# Nanobody design against a STAS/SEC14 domain-containing protein

The target is an Alteromonadaceae STAS/SEC14 domain-containing protein, or possibly one domain of it: MTNLQEHGEYVAGRSQQTIMFAARGPWNDETLVNGSKEMGQNIQQLNLSEPWGFISCLFGESLMPPSAYNIFVKQTLIRKSMGMRCLAVVIQDSDITNTIMNQLTKAYEHAGINFAFLNDLNSAISWLKEHEIAMDHQEVTHFFQQNLFFRSHHN

Starting nanobody, numbered sequentially along the chain: QVQLVESGGGSVQAGGSLRLSCAASGTTDSADAEGWFRQAPGKEREGVAALFFLLFFPYYADSVKGRFTVSLDNAKNTVYLQMNSLKPEDTALYYCAAKDGVDVEDVFQGDDHYWGQGTQVTVSA

Predicted structure:
């Protein structure tokens, strides 16, 4: 079993046409590049001629300093150009939720992303289904249940 | 200014393989994508394959999907094009190119690419 670092942890997956991403900040350039590599591997498995969507579950202080933000904007533009139809974001376990939302909103509006902030996973799943994004509901739930704490180590 | 130097061209019989290399020098890694074009005699230059660095996402022309693979050796600042199951129709002068821009559908379009000098690939029947 691969150990995840307690800070900057991430995991990506796919269920049919839904890309799933769970991460705990804070972020730097290397974390964004490495996380996006795993995300890109999952995107390569999509049928890009069909609708697809994205669920992000972000934990803790998931903020990006300016250089990381610029990388994130470019990565977001690539996802948009690949036909990402919609992006649902669930922010958990954070004292700075509004600050994270403001940063992400700036990036997503700049890229022209159809996005929403939802209070929980079930709402995010429902929102993607309203946009006709295919998924296996149990697979999505299982992925995020296994990664809610990112196997956090209290030591 | 970026300089791109292609290598690995040559002659091969149909069904064979070649690997092209594109070494970049002269600037920092500021390009968003790097890839390959080809031009057969009497035809327009066409896009073949590209790699978007910030998502490690390869993008291929339909005519080469499944046969060609683009990859990056970041330590050497070199992009590779592995060409398998080559056909006589793949005969062309192959150019490495770099582009700023993150729109996947536009990677092969426009006139803002930085070009290498080309390497010849010849596939005999």
């Amino acid at each position: 079993m691969t150990n995840l670092q307690e800070h900057g942890e991430y995991v990506a997956g796919r269920s049919q046409q839904t890309i799933m991403f769970a991460a705990r900040g804070p972020w730097n350039d290397e974390t964004l590049v490495n996380g996006s590599k795993e995300m890109g591997q999952n995107i390569q498995q999509l049928n890009l001629s069909e609708p697809w969507g994205f669920i992000s579950c972000l934990f803790g202080e998931s903020l990006m300093p300016p250089s990381a933000y610029n990388i994130f904007v470019k990565q977001t533009l690539i996802r948009k150009s690949m036909g990402m139809r919609c992006l649902a974001v669930v922010i958990q376990d954070s004292d700075i939720t509004n600050t994270i939302m403001n940063q992400l909103t700036k990036a997503y509006e700049h890229a022209g992303i159809n996005f929403a902030f939802l209070n929980d996973l079930n709402s995010a799943i429902s929102w993607l289904k309203e946009h006709e994004i295919a998924m296996d509901h149990q697979e999505v739930t299982h992925f995020f249940q296994q990664n809610l704490f990112f196997r956090s180590h209290h030591n | 200014q970026v300089q791109l130097v292609e290598s690995g061209g040559g002659s091969v019989q149909a069904g064979g393989s070649l690997r092209l290399s594109c070494a970049a020098s002269g600037t920092t890694d500021s390009a968003d994508a790097e890839g390959w074009f080809r031009q057969a005699p009497g035809k327009e230059r066409e896009g073949v394959a590209a790699l978007f660095f910030l998502l490690f996402f390869p993008y291929y022309a339909d005519s080469v999907k499944g046969r060609f693979t683009v990859s990056l050796d970041n330590a050497k600042n070199t992009v590779y094009l592995q060409m398998n199951s080559l056909k006589p129709e793949d005969t062309a002068l192959y150019y490495c190119a770099a582009k700023d821009g993150v729109d996947v559908e536009d990677v092969f379009q426009g006139d803002d690419h930085y070009w290498g000098q080309g390497t010849q690939v010849t596939v005999s029947a």

All structures and binding outcomes here are computed predictions, untested by experiment.

## The CDR loops and the target's helices

Problem: What happens when the starting binder receives L54R in CDR2 and V102L in CDR3?

Solution: This candidate is far less likely to bind, by the model, so the starting design remains the reference. Binder Leu54 lies against target Lys74 and forms a backbone hydrogen bond to Gln75, while binder Val102 meets target Lys74, Leu77 and Ile78. Arginine might repel the lysine and leucine might crowd its site, but the candidate has no reliable placement to show either.

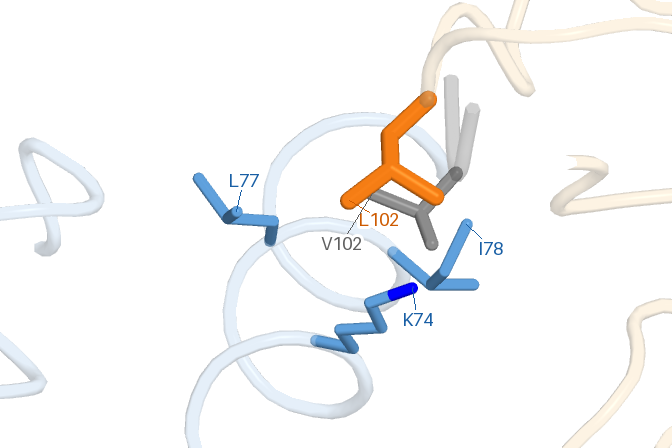
V102L near target Lys74, Leu77 and Ile78, with the old side chain gray, the new one orange and target residues blue. Each close-up shows one of several predicted models, with close polar atoms joined by dashes; a bond that most other predictions lack is treated as absent in the text.

Problem: How does the binder fare with L55G in CDR2 and D103S in CDR3?

Solution: The pair is predicted to destabilize the complex severely and is discarded. In the reference, binder Leu55 rests against target Ser36 and Ile78, and binder Asp103 touches target Ser81. The candidate cannot be positioned with confidence. Glycine removes a whole hydrophobic side chain, a plausible cause, though serine may contribute.

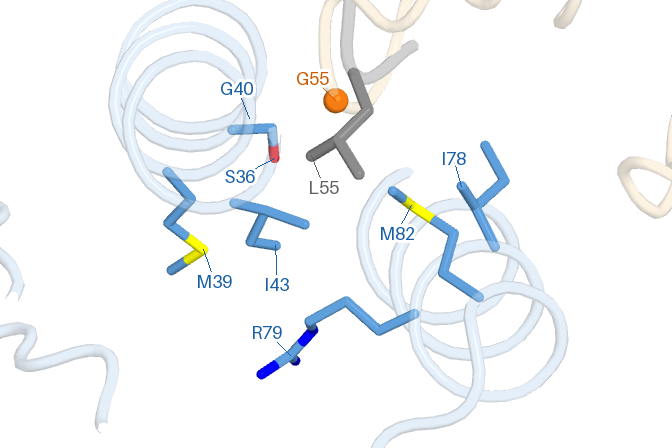
L55G among target residues including Ser36, Ile78 and Met82.

Problem: What comes of two aromatic substitutions, D32W in CDR1 and L54Y?

Solution: Predicted binding becomes much less likely, and the reference stays. Binder Trp32 reaches target Lys74, Leu77 and Ile78, while binder Tyr54 hydrogen-bonds to target Ser36, Lys74 and Gln75. However, neutral tryptophan cannot keep Asp32's salt bridge to Lys74, and two CDR3 contacts disappear. The added surface probably fails to repay those losses.

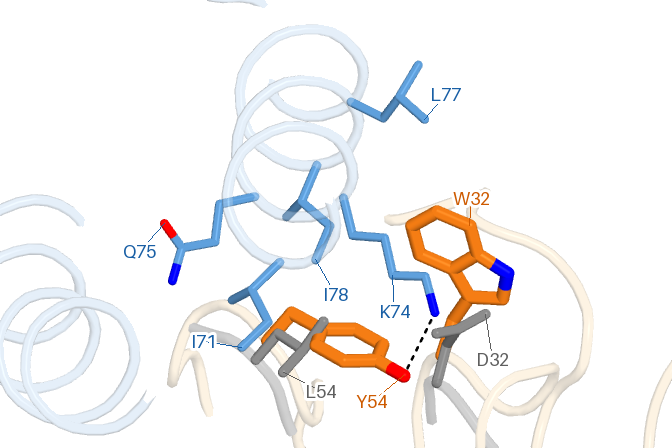
D32W and L54Y beside target Lys74, Gln75, Leu77 and Ile78.

Problem: And if L54Y is paired with V102M?

Solution: Again the model predicts strong destabilization, and neither substitution is kept. Binder Tyr54 adds contact with target Ile71 and a backbone hydrogen bond to Ser36. Binder Met102 loses valine's contact with target Ile78, and binder Asp32 lies less snugly against target Lys74. Both tyrosine candidates fare poorly, hinting that the ring fits badly, although it is never tested alone.

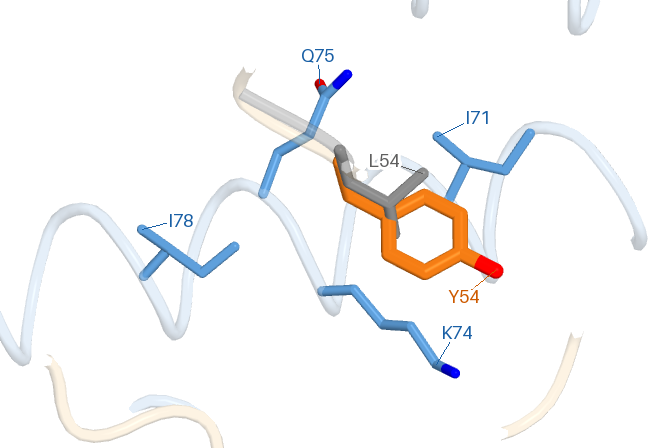
L54Y beside target Ile71, Lys74, Gln75 and Ile78.

## The surface around target Ser81, Met82 and Gln44

Problem: What do V104P and E105Y do in CDR3?

Solution: They make binding far less likely, by the model, and are dropped. Binder Val104 contacts target Met82 and forms a backbone hydrogen bond to Ser81, which binder Glu105 only grazes. No dependable arrangement emerges for the candidate. Proline restricts the backbone and lacks an amide hydrogen, so it may disrupt that bond; tyrosine's role is unresolved.

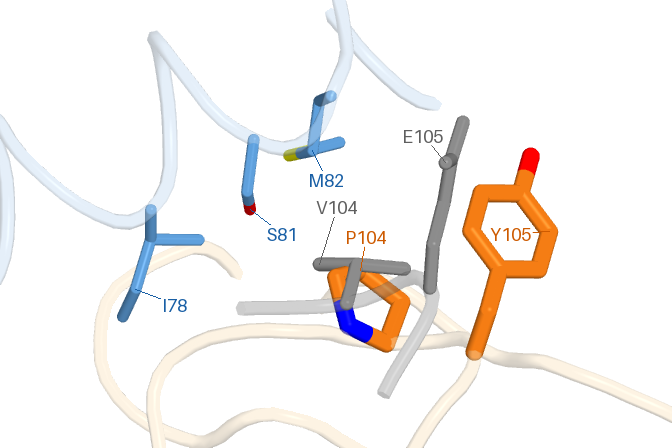
V104P and E105Y near target Ile78, Ser81 and Met82.

Problem: How does CDR2 respond to F57H and P58K?

Solution: A large predicted destabilization leaves the reference unchanged. Binder Phe57 lies against target Gln44 and Met82, and binder Pro58 also meets Gln44. Histidine is more polar than phenylalanine, and lysine replaces a rigid ring with a flexible, charged chain. Either could loosen this patch, but the candidate's position is too uncertain to say.

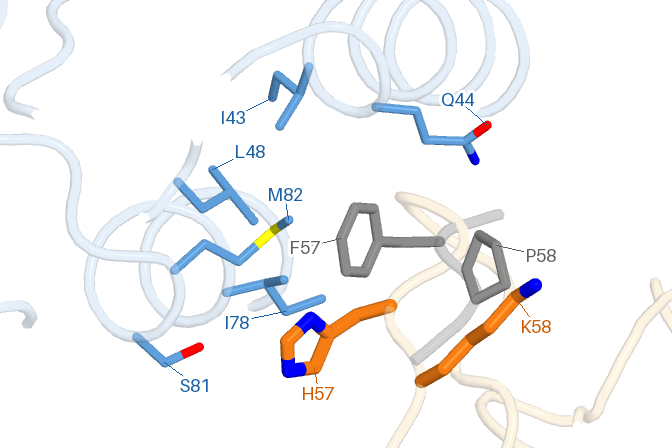
F57H and P58K near target Ile43, Gln44, Leu48 and Met82.

Problem: What follows from F57T together with V102W?

Solution: This candidate is much less likely to bind, by the model, and is set aside. It yields no trustworthy complex. Threonine is probably too short to cover target Met82 as binder Phe57 does, while tryptophan may overfill the space beside target Leu77 and Ile78.

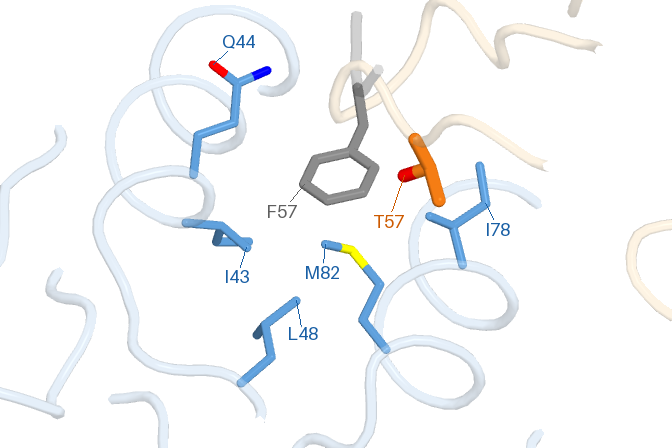
F57T near target Ile43, Gln44, Leu48 and Met82.

Problem: What is the effect of L54I and F57M?

Solution: Predicted stability is about the same, so the reference is retained. Binder Ile54 touches target Lys74 and Gln75 without the former hydrogen bond. Binder Met57 keeps target Gln44 and Met82 and adds Gly40 and Ile43. Binder Leu55 also gains contacts, but CDR3 loosens at target Ser81. Hydrophobic replacements of similar size appear tolerable, with no need for a ring at 57.

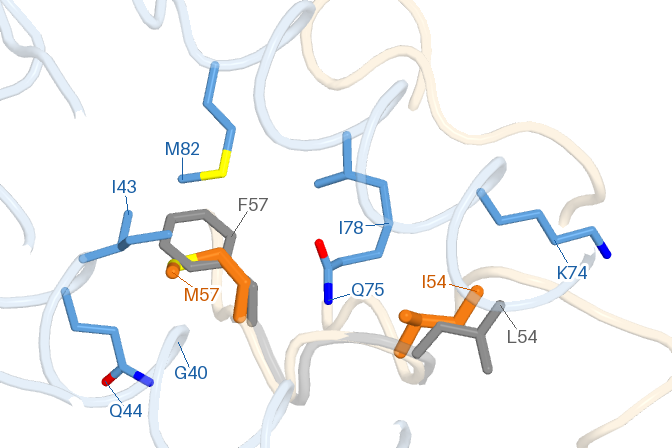
L54I and F57M beside target Ile43, Gln44, Lys74, Gln75 and Met82.

## CDR2 and CDR3 around target Ile78

Problem: What results from F52L in CDR2 and G101I in CDR3?

Solution: The pair is predicted to stabilize the complex, and this candidate becomes the reference. Binder Phe52 lay against target Ile78; the smaller Leu52 only brushes Ile78 and Met82. Binder Ile101 lightly touches Ile78, where glycine had no steady contact. Binder Leu55 gains target Gly40 and Met82, while binder Leu54 and Val102 lose hydrogen bonds and Val102 leaves Ile78. Redistributed hydrophobic bulk may seat the loops better, but the contacts do not clearly explain the gain or credit either substitution.

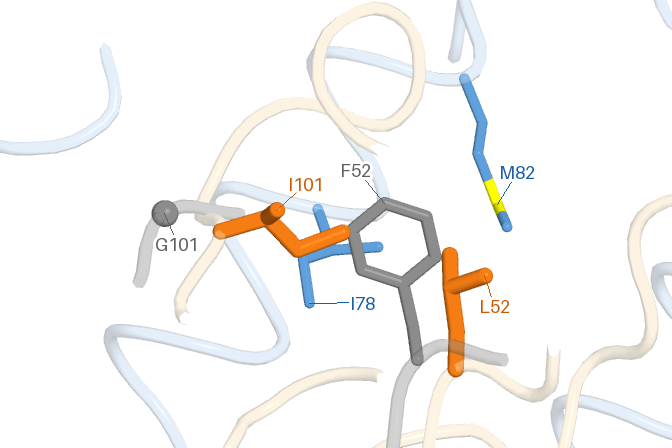
F52L and G101I beside target Ile78 and Met82.

Problem: How does this new reference take D32Q and L55N?

Solution: Binding is far less likely, by the model, and both are rejected. Glutamine removes the charge that pairs binder Asp32 with target Lys74. Asparagine puts a polar amide where binder Leu55 spans target Ser36, Gly40, Gln75, Ile78 and Met82. Both could be costly, though no reliable complex is available to inspect.

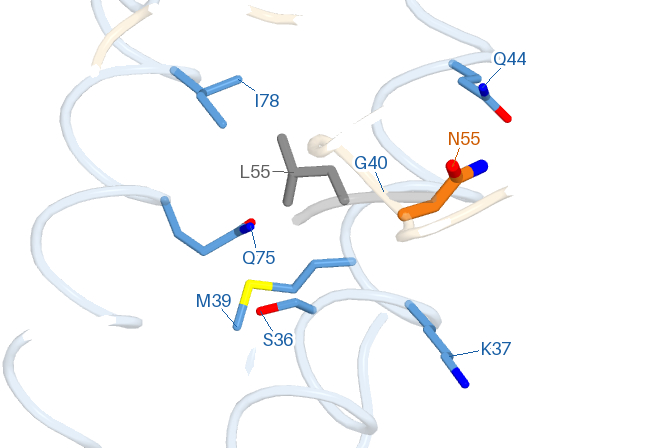
L55N among target Ser36, Gly40, Gln75 and Ile78.

Problem: What about V102P and D103E?

Solution: The complex is predicted to be greatly destabilized, so the reference holds. Binder Val102's contact with target Leu77 fades to a graze with proline. Binder Glu103 also just brushes Leu77, whereas aspartate met target Ser81. Binder Val104 loses its hydrogen bond to Ser81, and binder Phe57 and Pro58 leave target Gln44. Despite a little new contact elsewhere, a reshaped CDR3 may shift the whole binder unfavorably.

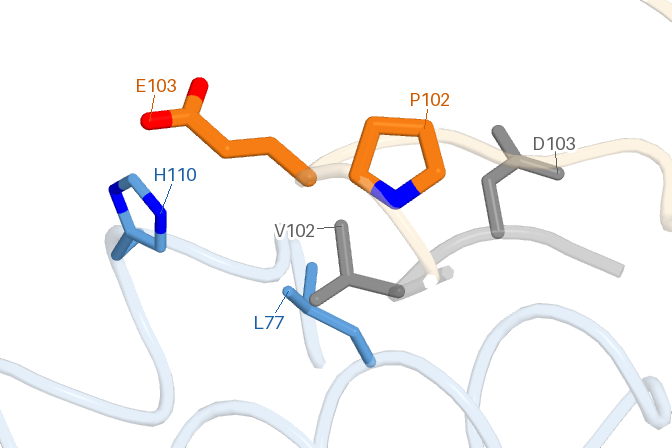
V102P and D103E near target Leu77 and His110, with the old binder superimposed on the new pose.

## CDR2 along the helix bearing target Ser36 and Gln44

Problem: What changes with F56K and P58A?

Solution: The candidate is less likely to bind, by the model, and is not adopted. Binder Phe56 touches target Lys37 and makes a backbone hydrogen bond to Gln44. Binder Lys56 instead lies along target Val33, Ser36 and Lys37, bringing like charges together, while binder Ala58 bonds to Gln44 through backbone. Binder Leu55 gains target Arg79 but loses Ser36, Gly40 and Met82. Repulsion or this displacement could account for the decline.

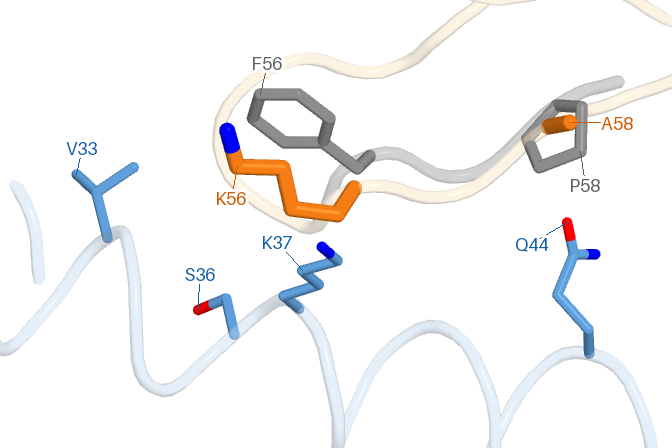
F56K and P58A beside target Val33, Ser36, Lys37 and Gln44.

Problem: Where do L54Q and L55R lead?

Solution: The model predicts a major destabilization, and the reference stands. Binder Leu54 lies against target Ile71, Lys74 and Gln75, while binder Leu55 reaches target Ile78 and Met82. The candidate finds no convincing placement. Burying an amide and a positive charge in these leucine sites is probably expensive, especially near target Lys74 and Arg79.

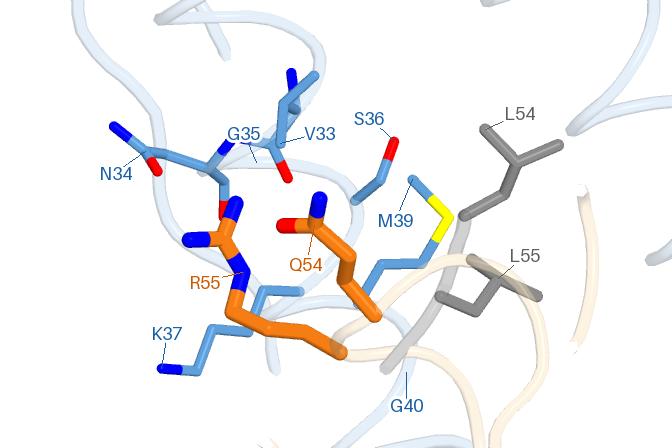
L54Q and L55R near target Val33 through Lys37, Met39 and Gly40, with the candidate superimposed on the earlier design's pose.

Problem: How do L55I and F56G affect the complex?

Solution: They are predicted to stabilize it, and both join F52L and G101I in the new reference. Binder Ile55 keeps target Gln75, Ile78 and Met82, adds Arg79, and gives up Ser36 and Gly40. Binder Gly56 only skims the target helix from Ser36 to Gln44, while binder Leu54 gains backbone hydrogen bonds to target Ser36 and Gln75. Glycine's small size and flexibility may let the loop settle, although isoleucine's share cannot be separated.

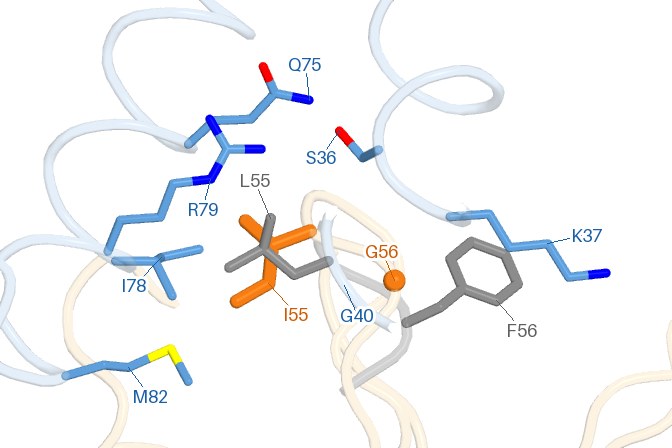
L55I and F56G beside target Ser36, Lys37, Ile78, Arg79 and Met82.

Problem: What is the outcome of G56V with V104G?

Solution: Predicted binding becomes less likely, so neither is carried forward. Binder Val56 contacts target Lys37 and makes a backbone hydrogen bond to Gln44, but binder Leu54 loses both its hydrogen bonds. Binder Gly104 still bonds to target Ser81, backbone to backbone, yet loses valine's packing against Ser81 and Met82. A constrained CDR2 or the missing CDR3 side chain could be responsible.

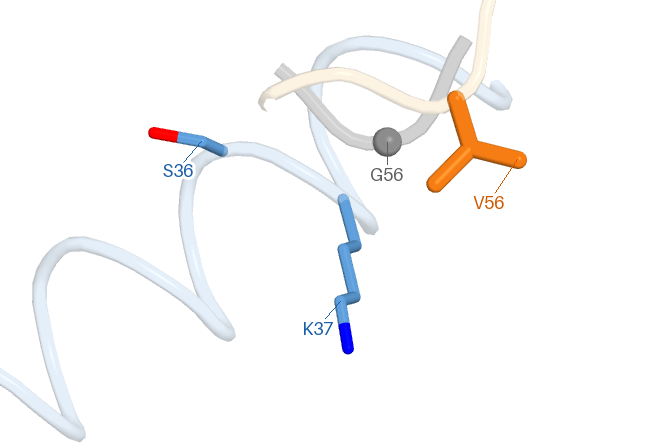
G56V beside target Ser36 and Lys37.

Problem: What do the hydroxyl-bearing substitutions F57Y and P58T bring?

Solution: They leave predicted stability essentially unchanged, and the reference remains. Binder Tyr57 preserves phenylalanine's contacts with target Ile43, Gln44 and Met82 but loses Leu48. Binder Thr58 exchanges proline's packing against Gln44 for hydrogen bonding. Such bonds compete with water, which may explain the lack of a net gain.

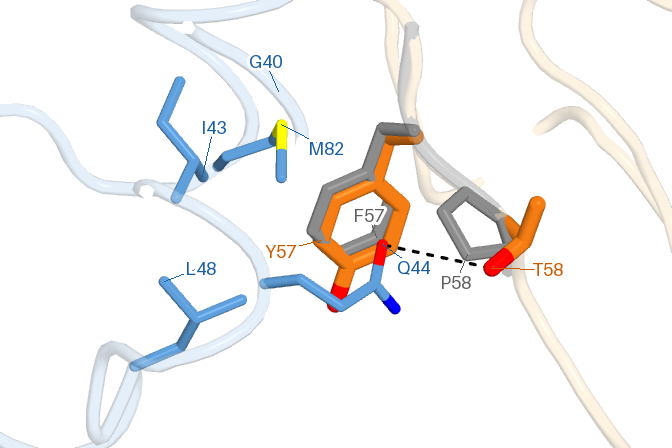
F57Y and P58T beside target Ile43, Gln44, Leu48 and Met82.

## The whole interface

The best design carries F52L, L55I, F56G and G101I. It has a confidently modelled interface and is far more likely to bind than the start, by the model.

Final sequence: QVQLVESGGGSVQAGGSLRLSCAASGTTDSADAEGWFRQAPGKEREGVAALLFLIGFPYYADSVKGRFTVSLDNAKNTVYLQMNSLKPEDTALYYCAAKDIVDVEDVFQGDDHYWGQGTQVTVSA

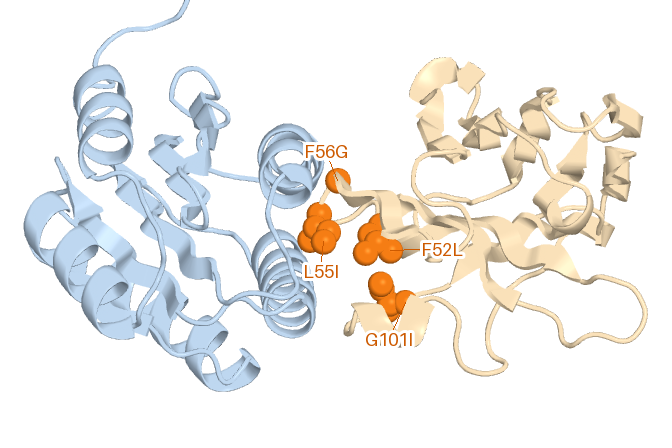
The final complex, with the target pale blue, the binder pale orange and side chains that differ from the start as orange spheres.

What does this target want? Because substitutions come in pairs, each single-position preference is an inference. The predictions favor hydrophobic cover over target Ile78 and Met82, supplied by binder Leu54, Ile55, Phe57, Ile101 and Val104, with leucine at 52. Binder position 54 tolerates isoleucine, and 57 accepts other sizeable, mostly nonpolar side chains such as methionine or tyrosine. Glycine is favored at 56, and proline or threonine suits 58, facing target Gln44.

At the edges, the predictions favor binder Asp32 paired with target Lys74, a compact Val102 against target Leu77, and Asp103 and Val104 holding target Ser81. They argue against polar or charged residues at binder 54 and 55, tyrosine at 54, lysine at 56 or 58, and histidine or threonine at 57. Also avoid glycine at 55 or 104, proline at 102 or 104, larger side chains at 102, and losing the negative charge at 32.